The binding site on the transcription elongation factor GreA, from the Parcubacteria group, is a stretch of helices and a loop crowded with charged and polar side chains. Acids outnumber bases, and only a few nonpolar and aromatic groups lie among them. A binder has to cover this surface while making up for the water it displaces.

Target sequence: MTYYLTPERLEELKKELEILKGQKRNEVSERLLRAKEFGDLSENSEYVEAREEQSRVETRIYELEDMMKHVSIIKKGDGGVEARIGSTLTVEKDGVTKTFTIVGSEESKPEENKISNESPLGAAFLGKKAGDSAQVSTPNGQATYKITRVE

Starting minibinder, 87 residues: MSFRAVHEVMKEAGASDKDIEIVMDIAPFLVYLRHRPKYQEAQDYLEQAMQTEDLEEKKRLVKKLIKVLKELGEMLAELAKEEAANQ

Computed backbone of the complex, before any changes:
Amino acid sequence: MTYYLTPERLEELKKELEILKGQKRNEVSERLLRAKEFGDLSENSEYVEAREEQSRVETRIYELEDMMKHVSIIKKGDGGVEARIGSTLTVEKDGVTKTFTIVGSEESKPEENKISNESPLGAAFLGKKAGDSAQVSTPNGQATYKITRVE
Amino acid sequence: MSFRAVHEVMKEAGASDKDIEIVMDIAPFLVYLRHRPKYQEAQDYLEQAMQTEDLEEKKRLVKKLIKVLKELGEMLAELAKEEAANQ
């Protein structure tokens, strides 16, 4: 799978990876050592919590390393306000204002308004400018969004 | 695979602290093997163990789960050796 990242976003992820593989791994290892000293691993909540943190760290490292193998760099437009991957749009639908960020499919988090460039909604926003409308077919019918700002 | 769920079924089945430690040493790294058939086998045993209310059946399933997780741990160890040898 190909990940579409700006140079700035790629650099952020590289720094996150460095911290995770160095400082964070060491901190988790020390937390685990201290938790194990209390014994009784079946009832040791600190041990379980430390293992949860370890799992989150290792999963994030795996995800970041996979992204680094499959990245495609995108450029941020300097002279345009057209929506592209990495853009944040402010839109209006039925008098309600919403903010969406267009991301690659692996960074999609609909609960955080991060929509995939491959989704119907994300695809409808690509190339649009403030003042444009985007029309999307949804399970509930056609939805029309007015784009008020693109960043 | 939810490592908290693994810990919970092992606790309910009365697994020893030694087995809990061995399995929990492995569990955070299982993401590296998530596409292997043996990973799915472990996931299936975990789900069955979570759903059964019969203690003896739960113990049997957890014993199988621990065995598969230890085998996955051996696969992780082999990957680590291969990575070091390629350095």

The structures here are computed rather than measured, and so is every outcome, which reflects how a model rates the predicted interface. The binder meets the target mainly through its first two helices. The designs form a ranked series of variants, each made from the best design so far and compared with it.

## Design 1: F29Y

F29, in the binder's second helix, rests against target E58, and F29Y adds a hydroxyl to its ring. The design ranks about the same as the start. Y29 lies against E58 too, and binder I20 picks up a contact with target L41. The ring probably does the same job with or without the hydroxyl. F29 stays.

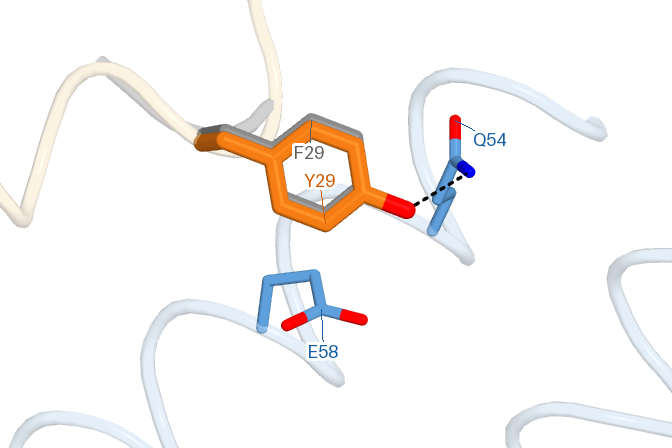
F29Y beside target Q54 and E58, with the old side chain in gray, the new one in orange and target residues in blue. The close-ups each come from a single predicted structure, whose polar contacts are dashed; the text follows the consensus of the predictions, so the two can differ.

## Design 2: R34N

R34N shortens and neutralizes a binder loop residue that leans on target Y62. Predicted binding is essentially unchanged. N34 only grazes Y62, which suggests that the arginine's contact contributes little. The change is not kept.

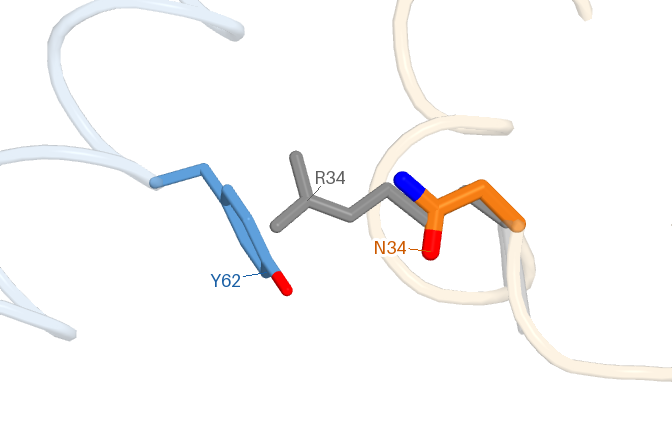
R34N, shown with target Y62.

## Design 3: D25N

Binder D25, in helix 2, forms a salt bridge with target R51. D25N keeps the shape and removes the charge, and the ranking holds level. N25 makes a hydrogen bond to R51, so a neutral polar partner seems able to stand in for the acid. The start remains the best design so far.

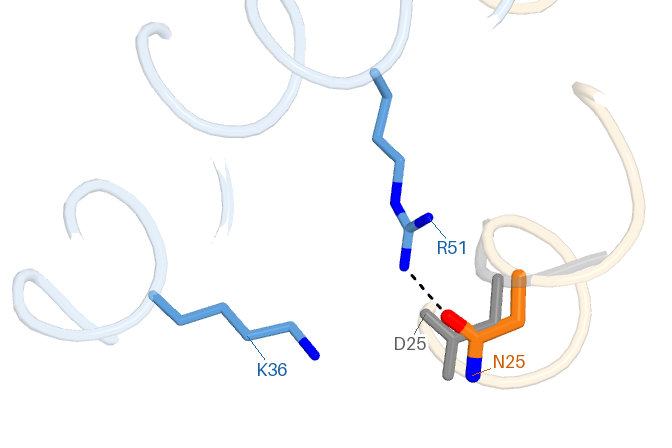
D25N with target K36 and R51.

## Design 4: Y32R

Y32R puts an arginine near the end of binder helix 2, where the tyrosine sits against target Y62. This design is predicted to bind better. R32 keeps the Y62 contact and adds a salt bridge to target E65, although it also comes near the positive charge of target R25. Elsewhere, binder I20 gains a contact with target L41. Arginine is long enough to lie along a ring and still reach an acid, and that pairing plausibly outweighs the repulsion. Y32R is carried forward.

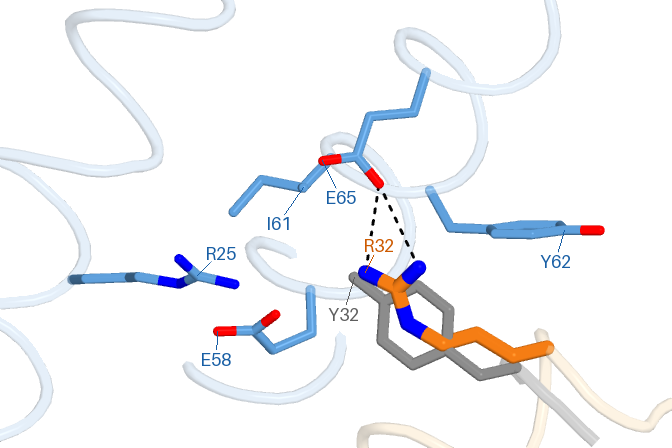
Y32R among target R25, E58, I61, Y62 and E65.

## Design 5: R32N

R32N replaces that arginine, which touches target Y62 and pairs with E65, with a short neutral amide. By the model, the design is far less likely to bind. No reliable placement on the target emerges, so there are no new contacts to read. Asparagine may be too short either to cover Y62, as tyrosine and arginine do, or to reach E65. R32 stays.

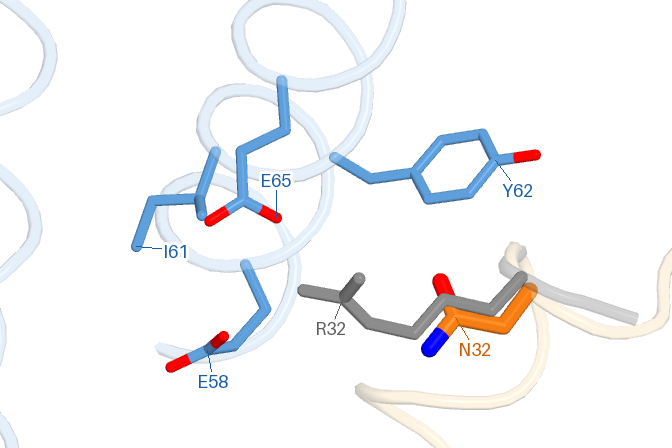
R32N with target E58, I61, Y62 and E65.

## Design 6: V31I

Binder V31, in helix 2, nestles against target T59 and Y62, and V31I enlarges it by one carbon. The two designs rank about equally. I31 touches the same pair, so the extra bulk apparently fits without adding anything useful. Valine is retained.

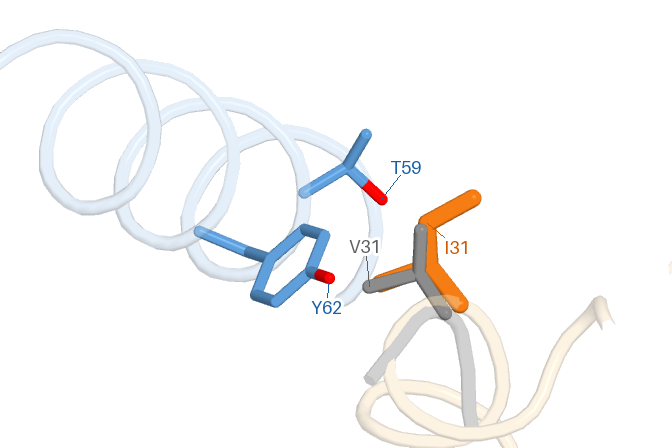
V31I next to target T59 and Y62.

## Design 7: F29R

F29R swaps the binder ring that lies on target E58 for a positively charged side chain. The design is predicted to bind more weakly. Despite the opposite charges, R29 makes no lasting contact with the target, and the backbone hydrogen bond between binder M24 and target R51 is lost. A rigid ring may cover the carbon stem of E58 better than a flexible chain that is readily solvated. The change is dropped.

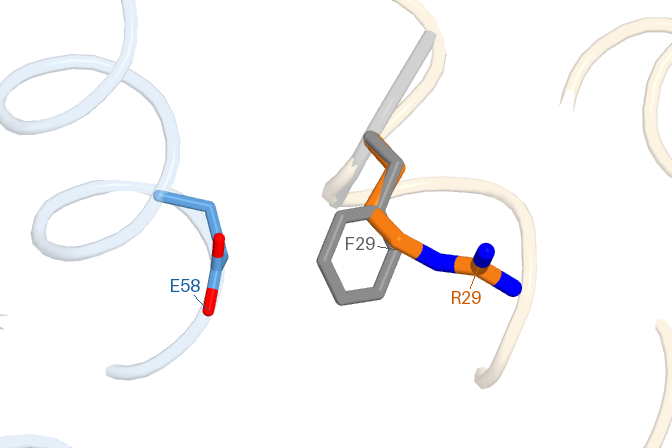
F29R, shown with target E58.

## Design 8: P28H

P28 lies within binder helix 2, close against target Q54 and S55. With P28H, the design ranks far lower. The model cannot settle on a bound arrangement, so the cause is uncertain. Proline is usually unwelcome inside a helix, but here its compact ring may fit a space too tight for histidine, or it may shape the helix to suit the target. P28 is kept.

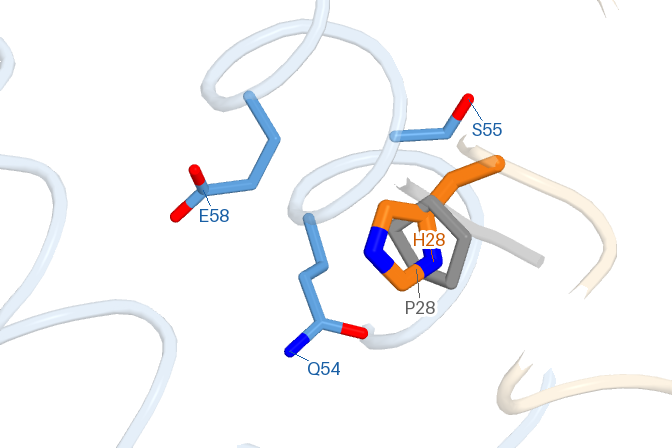
P28H with target Q54, S55 and E58.

## Design 9: H7S

In binder helix 1, H7 hydrogen-bonds to the backbone of target L41 and touches S42 and V48. H7S makes this side chain much smaller, and predicted binding is worse. S7 merely brushes V48, and binder I20 loses its contact with L41. Serine can form hydrogen bonds, but it seems too short to reach the target's loop from here. Histidine stays.

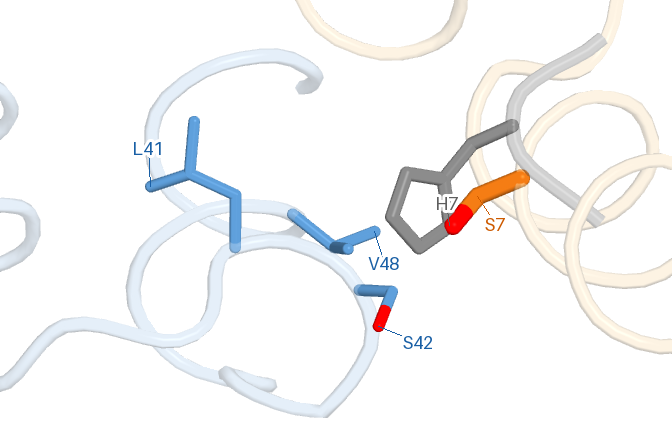
H7S facing target L41, S42 and V48.

## Design 10: F29I

F29I keeps binder position 29 nonpolar, exchanging the ring on target E58 for a branched aliphatic group. The model finds binding much less likely. I29 hardly reaches E58, and binder R32 is no longer near target R25, with no evident benefit. Since tyrosine serves as well as phenylalanine, the reach and flat face of a ring probably matter more than hydrophobicity alone. The change is discarded.

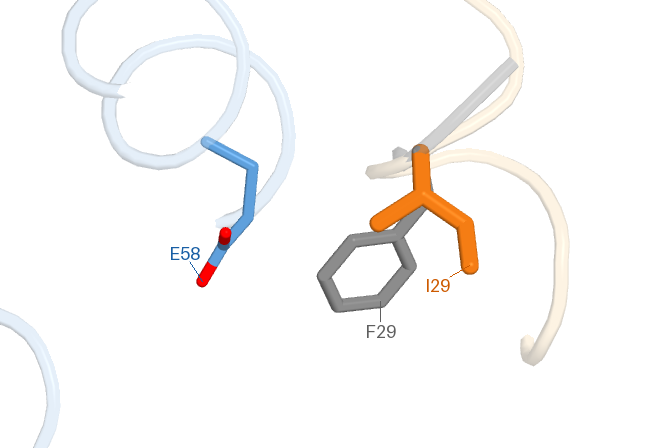
F29I beside target E58.

## Design 11: D25L

D25L puts a nonpolar side chain in place of the binder acid that pairs with target R51. The design is predicted to bind far worse, and its position on the target is too uncertain for contacts to be assigned. Unlike aspartate or asparagine, leucine has no side-chain oxygen, so it may shield the charge of R51 from water while giving nothing back. D25 remains.

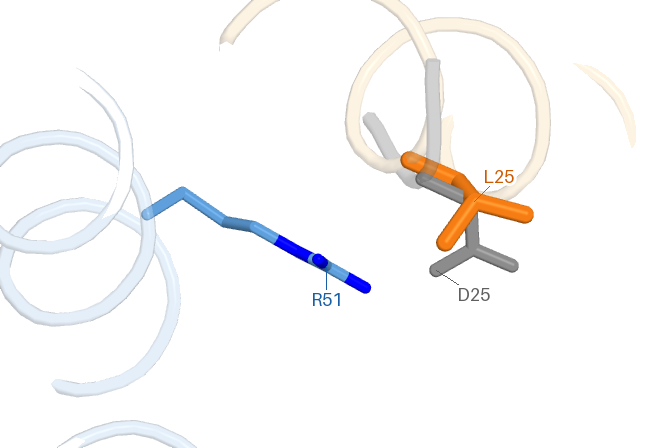
D25L, shown with target R51.

## Design 12: K11Y

Binder K11, in helix 1, lies against S42 and E43 of the target's loop and forms a salt bridge with E43. K11Y ranks lower. Y11 still touches both residues, but a hydrogen bond replaces the salt bridge. Three binder residues also lose contacts: D17 its packing with target D40, I20 with L41, and M24 its backbone hydrogen bond to R51. The missing charge, a shift caused by the bulky ring, or both could be responsible. Lysine is retained.

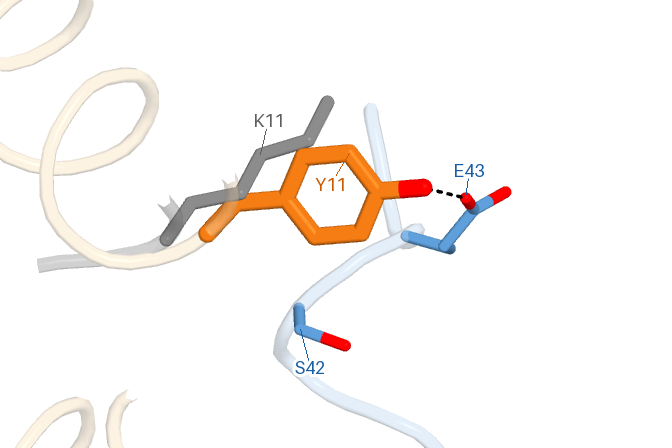
K11Y with target S42 and E43.

## Design 13: D25Y

D25Y brings an aromatic ring to the binder position that forms a salt bridge with target R51. Weaker binding is predicted. Y25 lies against R51 without the charge pairing, and binder I20 slips off target L41. Packing seems a poor substitute for a compact polar partner, though the hydroxyl may be why tyrosine costs less than leucine. The change is not kept.

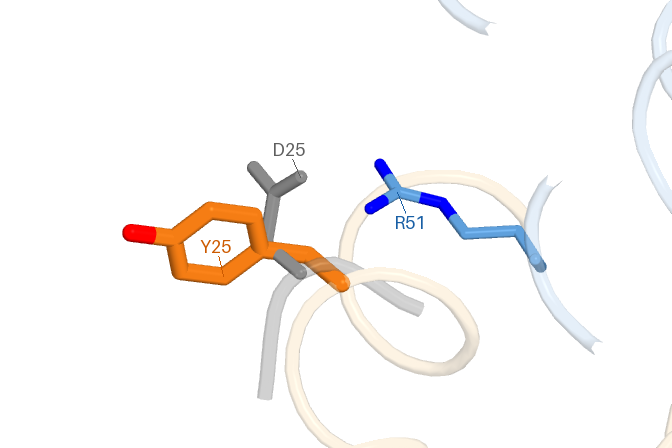
D25Y beside target R51.

## Design 14: L69F

L69 sits in binder helix 4 and has no consistent contact with the target. L69F gives it a larger, aromatic side chain, and the design ranks higher. F69 does not engage the target either, but binder H7 gains a hydrogen bond to the backbone of target S42, while binder E21 loses its contact with target L41. The ring may alter the packing of the binder's own helices and so adjust how they meet the loop, though the contacts do not establish this. Y32R+L69F becomes the best design so far.

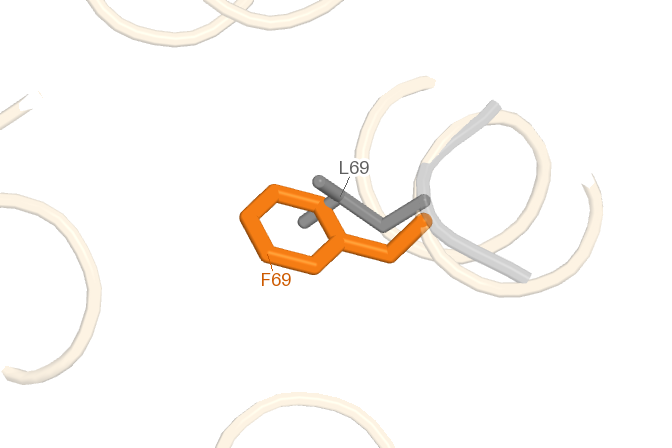
L69F, with no target residue near enough to be drawn.

## Design 15: D25E

D25E lengthens the binder acid paired with target R51 by one carbon. The model sees no real difference in binding. E25 rests against R51 but no longer forms the salt bridge. Together with D25N, this suggests that a modestly sized polar group matters more here than the salt bridge itself. Aspartate stays.

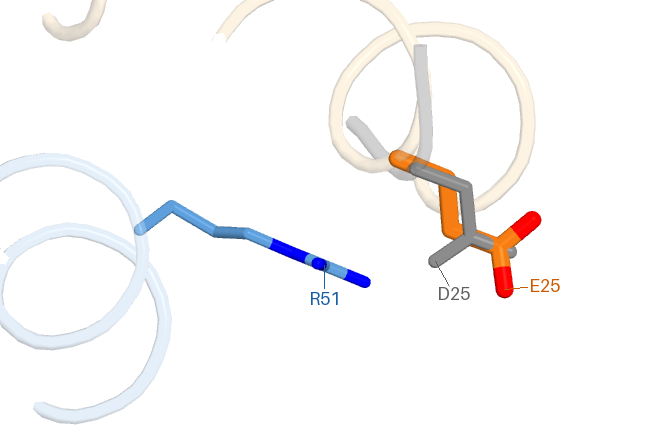
D25E next to target R51.

## Design 16: D25W

D25W replaces the same binder aspartate, the partner of target R51, with the largest aromatic side chain. This design is predicted to bind much more weakly. W25 lies against R51, and binder E21 regains its contact with target L41. Glutamate also just packs against R51 and carries no penalty, so the likely trouble is tryptophan's bulk and mostly nonpolar surface. The change is dropped.

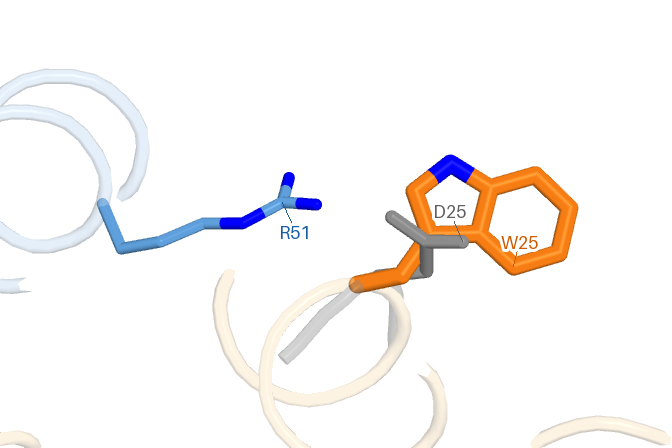
D25W, shown with target R51.

## Design 17: F29K

F29K places a lysine where the binder's phenylalanine covers target E58. The result ranks lower than the best design so far. Like arginine at this position, K29 finds no stable partner on the target. A nearby opposite charge is apparently not enough to make up for the ring's packing. F29 is kept.

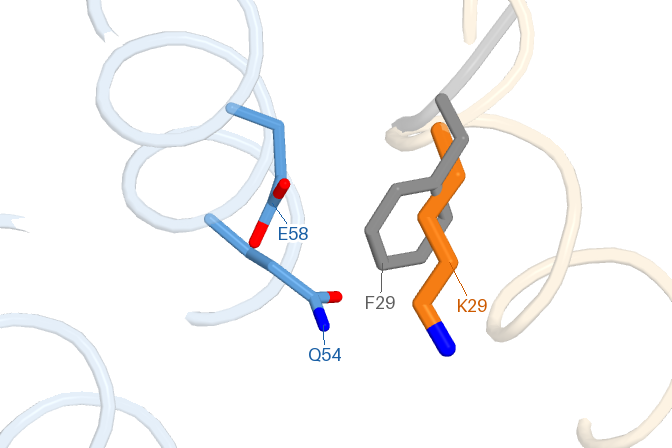
F29K with target Q54 and E58.

## Design 18: F3L

F3, near the start of binder helix 1, sits against target R51, E52 and S55. F3L trades its ring for a smaller aliphatic group, and the design is predicted to bind more tightly. L3 touches the same residues, while binder R4 loses a contact with target V48, so the contacts do not explain the gain. Leucine may simply fit this part of the target helix more comfortably. F3L is carried forward.

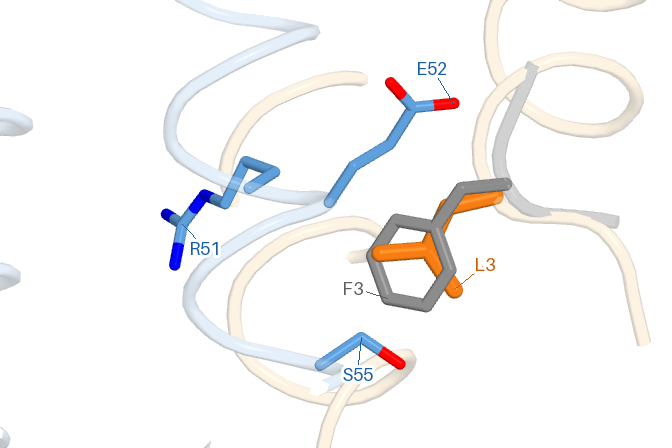
F3L against target R51, E52 and S55.

## The resulting design

The best design overall is F3L+Y32R+L69F. It ranks far higher than the start, and the model is confident of its interface.

Final sequence: MSLRAVHEVMKEAGASDKDIEIVMDIAPFLVRLRHRPKYQEAQDYLEQAMQTEDLEEKKRLVKKLIKVFKELGEMLAELAKEEAANQ

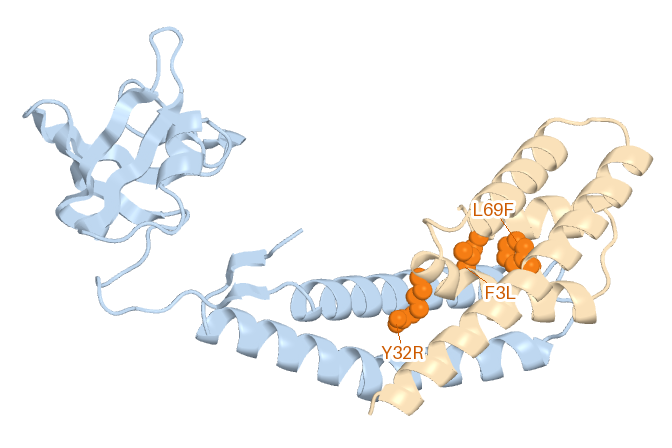
The whole final complex, with the target in pale blue, the binder in pale orange and the side chains of F3L+Y32R+L69F as orange spheres.

## What the predictions favor

Binder helix 2 carries much of the modelled interface. The predictions favor arginine at position 32, long enough to lie on target Y62 and pair with E65, and an aromatic ring at 29 over target E58. They favor aspartate, asparagine or glutamate at 25 opposite target R51, and proline over histidine at 28. Valine and isoleucine serve equally at 31, and loop position 34 seems to matter little.

In helix 1, the predictions favor histidine at 7 to hydrogen-bond with the backbone of the target's loop, lysine at 11 to pair with target E43, and leucine over phenylalanine at 3. Away from the interface, phenylalanine is preferred to leucine at 69. Binder R4 and E21 form salt bridges with target E52 and K36, and binder D17, I20 and M24 add packing and backbone hydrogen bonds, but none of these is varied, so their importance is untested.

The changes to avoid, by the model, are leucine or a bulky ring at 25, histidine at 28, isoleucine or a positive charge at 29, a short side chain at 7 or 32, and tyrosine at 11. On this charged surface, the favored side chains appear to match their partners in reach and shape as well as in polarity.